Q: The target is a GNAT family acetyltransferase from Actinomycetes.

Target sequence: MTTIDTPRLHLRPWNDTDAAELYELARDPRIGMLCGWKPFEHIDDAHQALSTVLATPDSYAVTLASTGEIVGSIALRIDTDSPEATVADIGYWIGAPHWGNGYATEAGHAIIDRARELGVETIILKYFDGNDASRRVSEKLGFAWQSREEDVEYPLIGKRLTVHRTELVLARR

Starting binder: MERERERERVREIFERLLRAVLGGRPPPSPEDAELYQLVRALLMYYGGVGLEEAFRKVERRVRRLRRERRRR

Predicted starting complex, target first:
Amino acid sequence: MTTIDTPRLHLRPWNDTDAAELYELARDPRIGMLCGWKPFEHIDDAHQALSTVLATPDSYAVTLASTGEIVGSIALRIDTDSPEATVADIGYWIGAPHWGNGYATEAGHAIIDRARELGVETIILKYFDGNDASRRVSEKLGFAWQSREEDVEYPLIGKRLTVHRTELVLARR
Amino acid sequence: MERERERERVREIFERLLRAVLGGRPPPSPEDAELYQLVRALLMYYGGVGLEEAFRKVERRVRRLRRERRRR
Repeated sequence: MTTIDTPRLHLRPWNDTDAAELYELARDPRIGMLCGWKPFEHIDDAHQALSTVLATPDSYAVTLASTGEIVGSIALRIDTDSPEATVADIGYWIGAPHWGNGYATEAGHAIIDRARELGVETIILKYFDGNDASRRVSEKLGFAWQSREEDVEYPLIGKRLTVHRTELVLARR
Repeated sequence: MERERERERVREIFERLLRAVLGGRPPPSPEDAELYQLVRALLMYYGGVGLEEAFRKVERRVRRLRRERRRR
């Protein structure tokens, strides 16, 4: 199991014992609606996420190194079903109480370094139109805007949204 | 034509699994468990995967699984 340290953060695998902390953060509708999933309504939603989407390789709880408090989530996903297995995407969110501290950018740099270690050649980061915080994070991390796609359906929140796609091409070593 | 028929069959599988996930129901059968969990994970993932992208990822998984079965 991989862990990653940054000056303020400790990125670690999720554990089922994280369910209560995860639920308290993920029940905030401001997070899920920016990420395309329905705010958690029961702790069972947290257990379900911990057993599925959060149980994949390189999916991390973003914790404060000083206290161990969970402040968010970040994942690097490589589609191993694709001949483009050198392309990955980053998905992340920071809990609303922890916004404005630069945690997304700090964790993002760490995940980019991890992607290089894994042989990833291109990282994708997407954000919804109007999500200025994620746009700024993408810019700080060096992602270049590539395209937008209109009328993308997100069934869990019952919306069609415009999605911006950005890319970071990683240098060969 | 063969590619189009294959895609149509995969879309039927995807739509069946999608209805189960959205309805909060378990996988329709034990054979569907892997694809069901993939569909659920894609819909719950961090906002980067819309419905058509979810279908494309499922389609790629089905193709890989079929290649693996042929190799035995």

A: However plausible they seem, the structures and binding effects here are all computed, not measured.

Q: Is any binding penalty predicted from tyrosine in place of the binder's Arg60?

A: Yes, a penalty. Arg60, in the binder's third helix, forms a salt bridge with the target's Asp79 and lies against Asp81. Tyrosine has no positive charge to offer this acidic loop, which may be why the variant cannot be placed reliably. The starting design remains the running best.

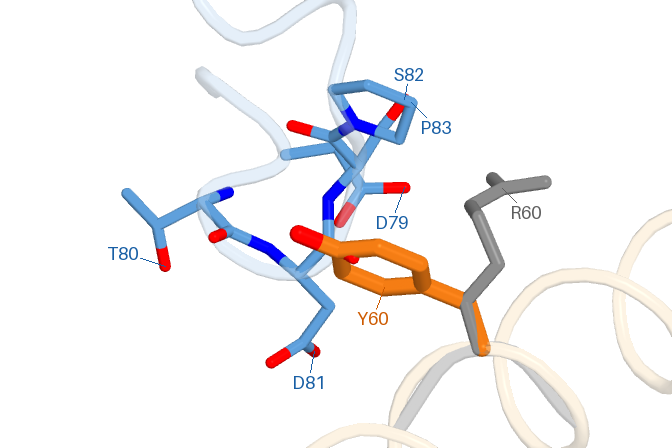
Tyrosine in place of Arg60, overlaid on the earlier pose near target residues Asp79 to Pro83, with the old side chain gray, the new one orange and the target's residues blue. These views use one predicted model apiece and draw its polar contacts as dashes; a bond that most other predictions lack is treated as absent in the text.

Q: How do glutamate in place of Ala41 and lysine in place of Leu51 affect affinity?

A: Predicted affinity increases, and this becomes the running best. In the second helix, Glu41 rests on the target's Val53, as alanine did. In the third, Lys51 keeps leucine's backbone hydrogen bond to the target's Glu153 and its packing on Glu153 and Pro155. The binder's Leu18 also gains contact with Pro155. Lysine may suit its acidic neighbor, but this variant cannot separate the two changes.

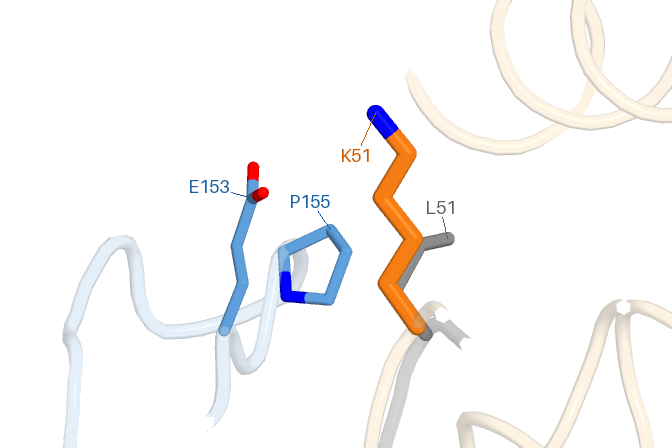
Lysine in place of Leu51, with the target's Glu153 and Pro155.

Q: What verdict would you give lysine in place of Glu53?

A: Unfavorable; predicted binding goes down, so the change is dropped. Glu53, in the third helix, forms a salt bridge with the target's Lys126. Lysine turns that pair into two nearby positive charges, which probably repel. The binder's Arg40 also loses its hydrogen bond to the target's Gln48.

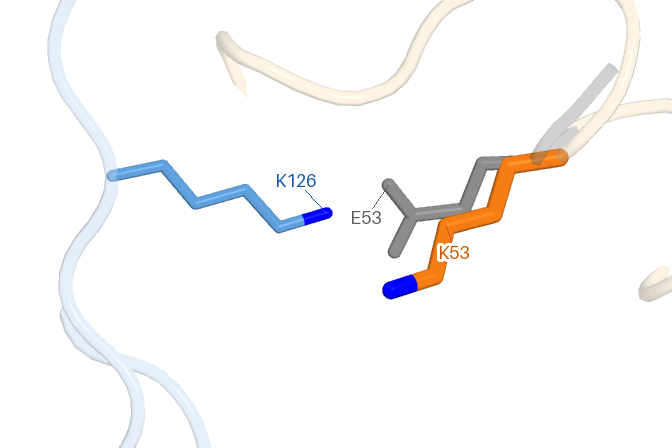
Lysine in place of Glu53, with the target's Lys126.

Q: How would tryptophan in place of Tyr46, with glutamine in place of Arg61, alter the interaction?

A: They are expected to weaken it, and neither is kept. In the loop after the second helix, Tyr46 only grazes the target's Cys35 and Arg77, whereas tryptophan packs against Val53 and Arg77. In the third helix, though, Gln61 loses arginine's salt bridge to the target's Asp81, and the binder's Arg60 switches its bridge from Asp79 to Asp81. The lost charge pairing may outweigh the added packing, but either change could be responsible.

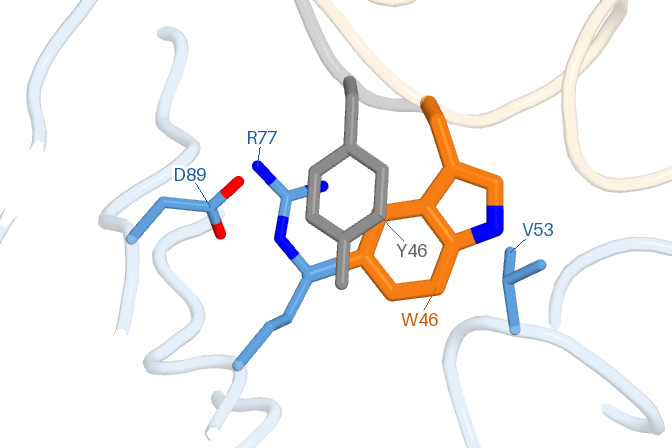
Tryptophan in place of Tyr46, with the target's Val53, Arg77 and Asp89.

Q: Would leucine in place of Glu53 be a gain or a loss for binding?

A: A large predicted loss, so glutamate stays. Leucine cannot form the salt bridge to the target's Lys126, and no dependable pose emerges. Since a neutral side chain also fares badly, the trouble with lysine probably goes beyond repulsion to the loss of the acid itself.

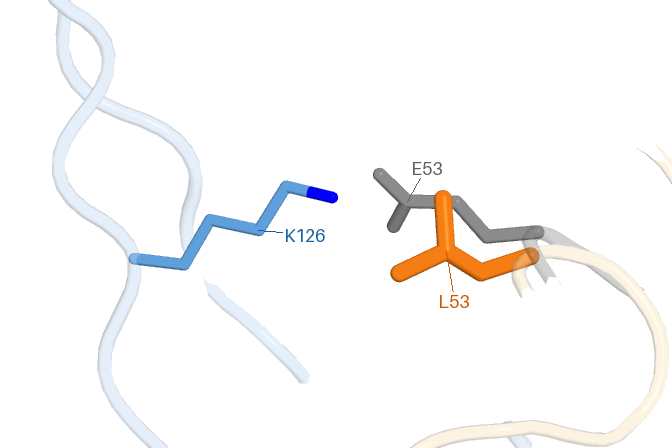
Leucine in place of Glu53, overlaid on the earlier pose beside the target's Lys126.

Q: Would isoleucine in place of Leu43 count as an affinity-maturing change?

A: No, computed affinity stays about flat, and leucine is retained. From the second helix, Leu43 packs on the target's Pro155 and Leu156. Isoleucine, which branches nearer the backbone, only brushes Gly36 and Leu156. The contacts don't explain why the looser fit costs so little.

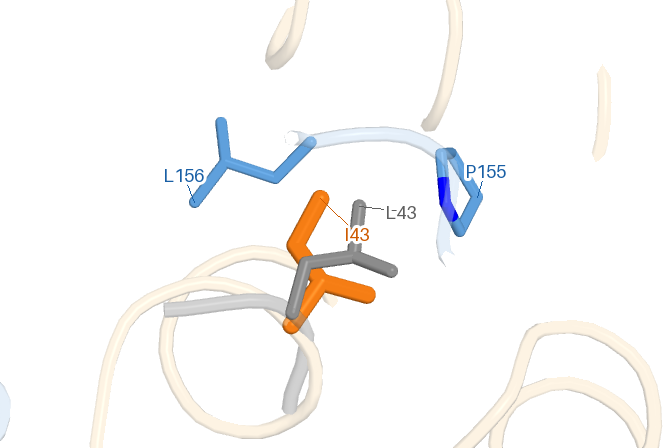
Isoleucine in place of Leu43, with the target's Pro155 and Leu156.

Q: Is there a binding penalty from glutamine in place of Glu53 and tyrosine in place of Arg64?

A: Yes, one is predicted, and the running best stands. Glutamine has glutamate's shape without its charge and scarcely reaches the target's Lys126. Farther along the third helix, Tyr64 gives up arginine's salt bridge to the target's Asp81. The binder's Arg61 loses Asp81 too, although Arg60 picks up a bridge to it, and Glu41 leaves the target's Val53. Lost charge pairs are a likely cause, with each change's share unknown.

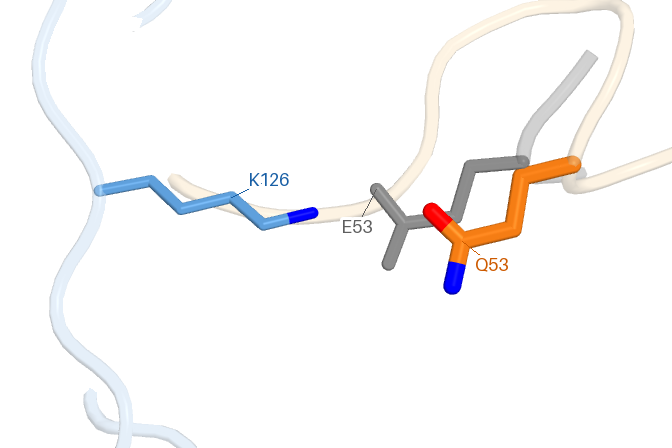
Glutamine in place of Glu53, with the target's Lys126.

Q: Evaluate the effect on affinity of valine in place of Leu18 and isoleucine in place of Arg61.

A: Predicted affinity decreases sharply, and both are discarded. Leu18, in the first helix, packs on the target's Pro155, while Arg61 pairs with the target's Asp81. The variant has no trustworthy pose to inspect. Valine is shorter and isoleucine uncharged, so two separate anchors may be weakened at once.

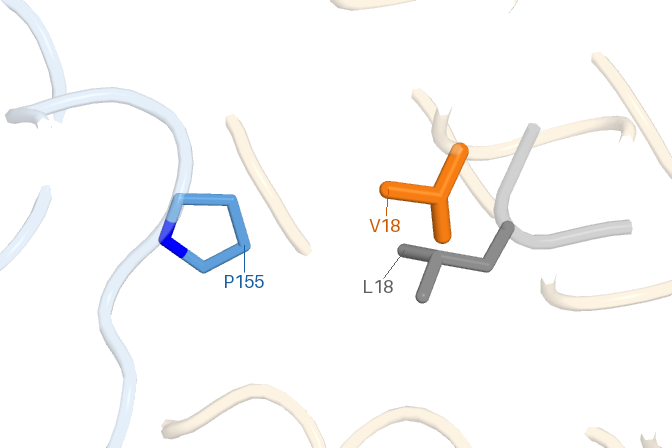
Valine in place of Leu18, with the target's Pro155.

Q: What is the verdict on alanine in place of Leu18 and lysine in place of Glu41?

A: Unfavorable; modelled binding goes down, and neither carries forward. Ala18 no longer holds the target's Pro155, and the binder's Leu43 loses both Pro155 and Leu156. Where Glu41 packed on the target's Val53, lysine just skims Val53 and Thr56. Shortening Leu18 may loosen a hydrophobic cluster, though the charge reversal could also contribute.

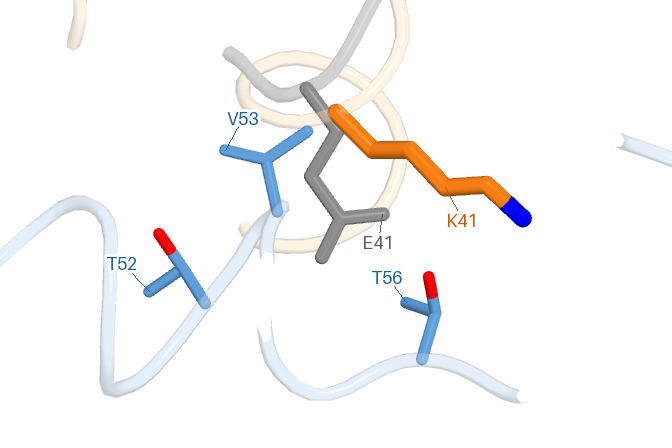
Lysine in place of Glu41, with the target's Thr52, Val53 and Thr56.

Q: What would asparagine in place of both Arg60 and Arg61 do to the interaction?

A: It is predicted to weaken it, so the arginines remain. They form salt bridges with the target's Asp79 and Asp81, respectively, and Arg60 also lies against Asp81 and Ser82. Asn60 makes only glancing contact with Asp81, and Asn61 makes no lasting contact. This acidic loop seems to need more reach and charge than asparagine has.

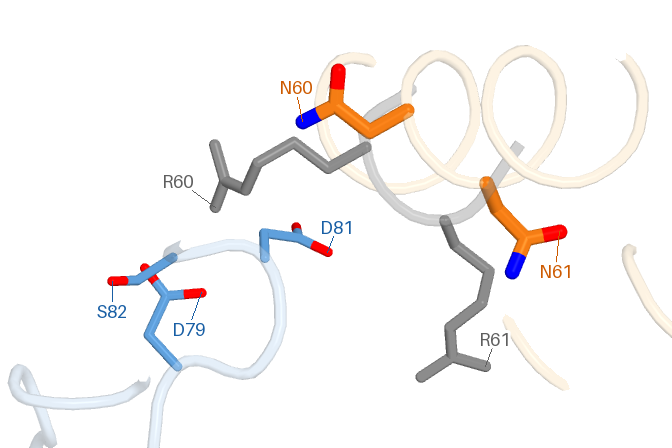
Asparagine in place of Arg60 and Arg61, with the target's Asp79, Asp81 and Ser82.

Q: Would aspartate in place of Gly48, with methionine in place of Arg64, be a gain or a loss?

A: A predicted loss, leaving the running best as it is. Gly48, in the binder's loop, makes a backbone hydrogen bond to the target's Tyr154. Aspartate instead forms a salt bridge with the target's Arg77 but sits near the like-charged Asp89. The pose shifts, Met64 lacks arginine's bridge to the target's Asp81, and the binder's Arg61 loses its own. The new charge pair apparently cannot offset all this.

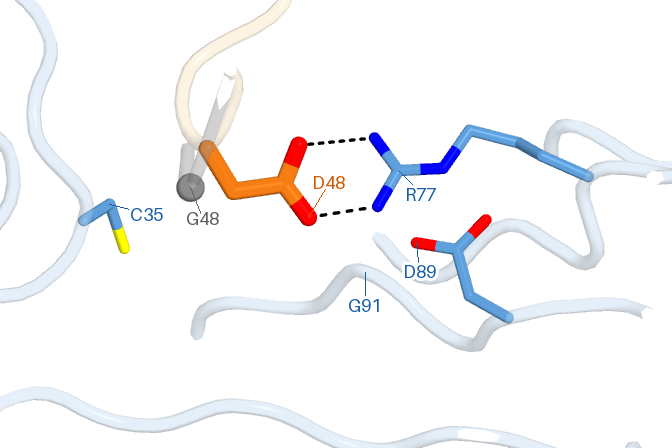
Aspartate in place of Gly48, with the old binder overlaid on the new pose near the target's Cys35, Arg77, Asp89 and Gly91.

Q: Would threonine in place of Met44 and tryptophan in place of Tyr45 mature affinity?

A: Yes, in the predictions, and this becomes the running best. Met44, ending the second helix, makes a backbone hydrogen bond to the target's Trp37 and packs on Leu156; threonine touches these and Val53 only lightly. Tyr45, in the loop, packs on the target's Val53, Leu54 and Arg77 and hydrogen-bonds to Ser73 and Trp93. Tryptophan instead spreads across the target's strands at Ala75, Arg77, Asp89, Ile90 and Gly91.

The binder's Tyr46 gains the target's Tyr92. Against that, the binder's Lys57 nears the like-charged Arg77, and its Arg40 and Glu41 lose contacts. The broad ring plausibly drives the improvement, but neither change is tested alone.

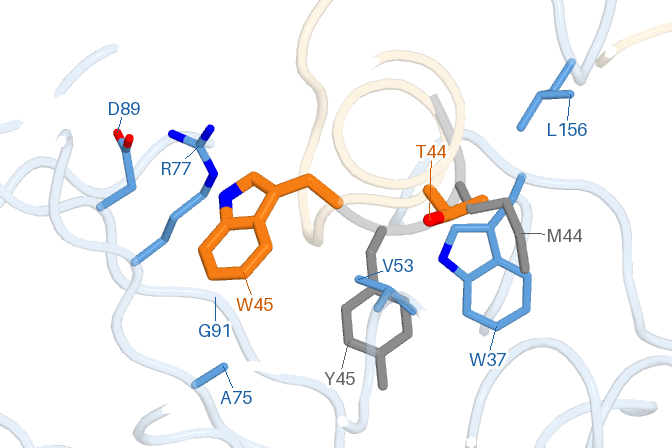
Tryptophan in place of Tyr45 and threonine in place of Met44, with target residues including Trp37, Ala75, Arg77, Gly91 and Leu156.

Q: Any binding penalty from alanine in place of Pro27?

A: None is predicted, and no bonus either, so proline stays. Neither residue makes steady contact with the target from this loop, which probably explains the indifference.

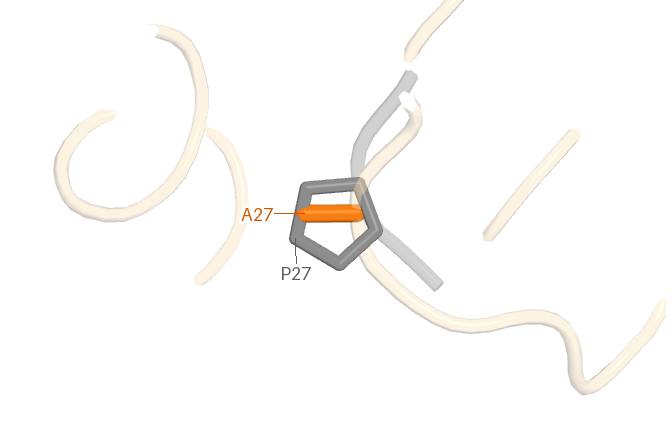
Alanine in place of Pro27, with no target residue near enough to draw.

Q: What effect does leucine in place of Lys51 have on affinity?

A: Predicted affinity decreases greatly, so lysine is kept. This restores the starting residue on its own, showing that lysine matters in the current design. Both residues make the same backbone hydrogen bond to the target's Glu153 and pack on Glu153 and Pro155, so these contacts don't explain the drop. The binder's Trp45 gains the target's Val53, while Leu18 loses Pro155, the contact that appeared when lysine arrived. Lysine may help seat the first helix or complement Glu153's charge.

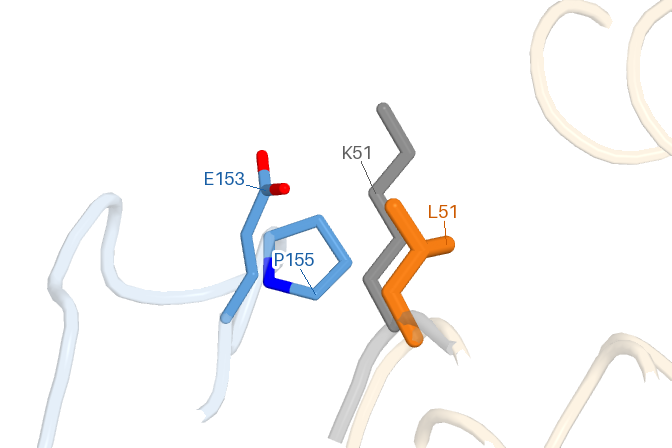
Leucine in place of Lys51, with the target's Glu153 and Pro155.

Q: What verdict would you give serine in place of Tyr46?

A: Favorable; predicted binding goes up, making this the running best. By now Tyr46 hydrogen-bonds to the target's Ser73 and packs on Ser73, Ala75, Gly91, Tyr92 and Trp93. Serine keeps Gly91 and Tyr92, adds Cys35 and hydrogen-bonds to Trp37. The binder's Gln37 also gains the target's Thr52. A small polar residue may let the loop settle better beside the bulky Trp45.

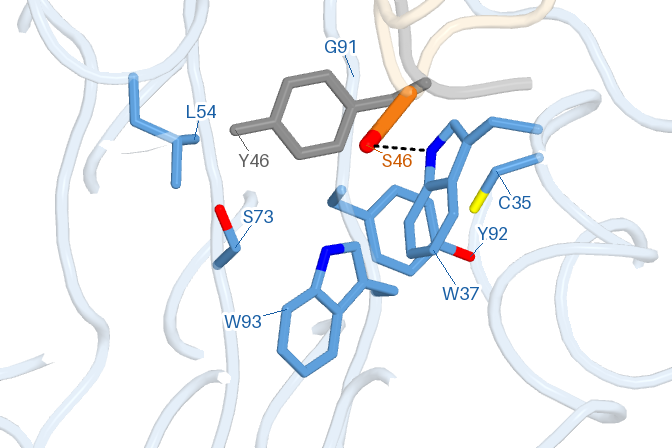
Serine in place of Tyr46, with target residues including Cys35, Trp37, Ser73, Gly91 and Tyr92.

Q: Which design is best overall?

A: The one carrying Glu41, Thr44, Trp45, Ser46 and Lys51. It has a confidently modelled interface and is predicted to bind far better than the start.

Final binder: MERERERERVREIFERLLRAVLGGRPPPSPEDAELYQLVRELLTWSGGVGKEEAFRKVERRVRRLRRERRRR

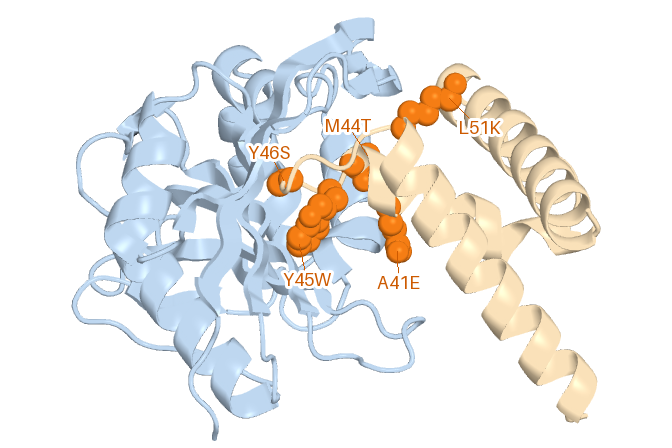
The final complex, with the target pale blue, the binder pale orange and side chains differing from the start as orange spheres.

Q: What does this target want from a binder?

A: The predictions favor a large aromatic at binder position 45, lying across the target's strands, with a small polar neighbor at 46. They favor lysine over leucine at 51, beside the target's Glu153, and an acid at 53 for the target's Lys126. The binder's Leu18, Leu22 and Leu43 supply hydrophobic cover for the target's Pro155 and Leu156, with isoleucine tolerated at 43. Long, positive side chains at 60, 61 and 64 suit the target's loop around Asp79 and Asp81.

They argue against removing the charge at binder position 53 or 60. On weaker evidence, from paired changes only, they also discourage shortening Leu18, replacing Arg61 or Arg64, and putting aspartate in place of Gly48, whose backbone hydrogen-bonds to the target's Lys126 and Tyr154 in the final design.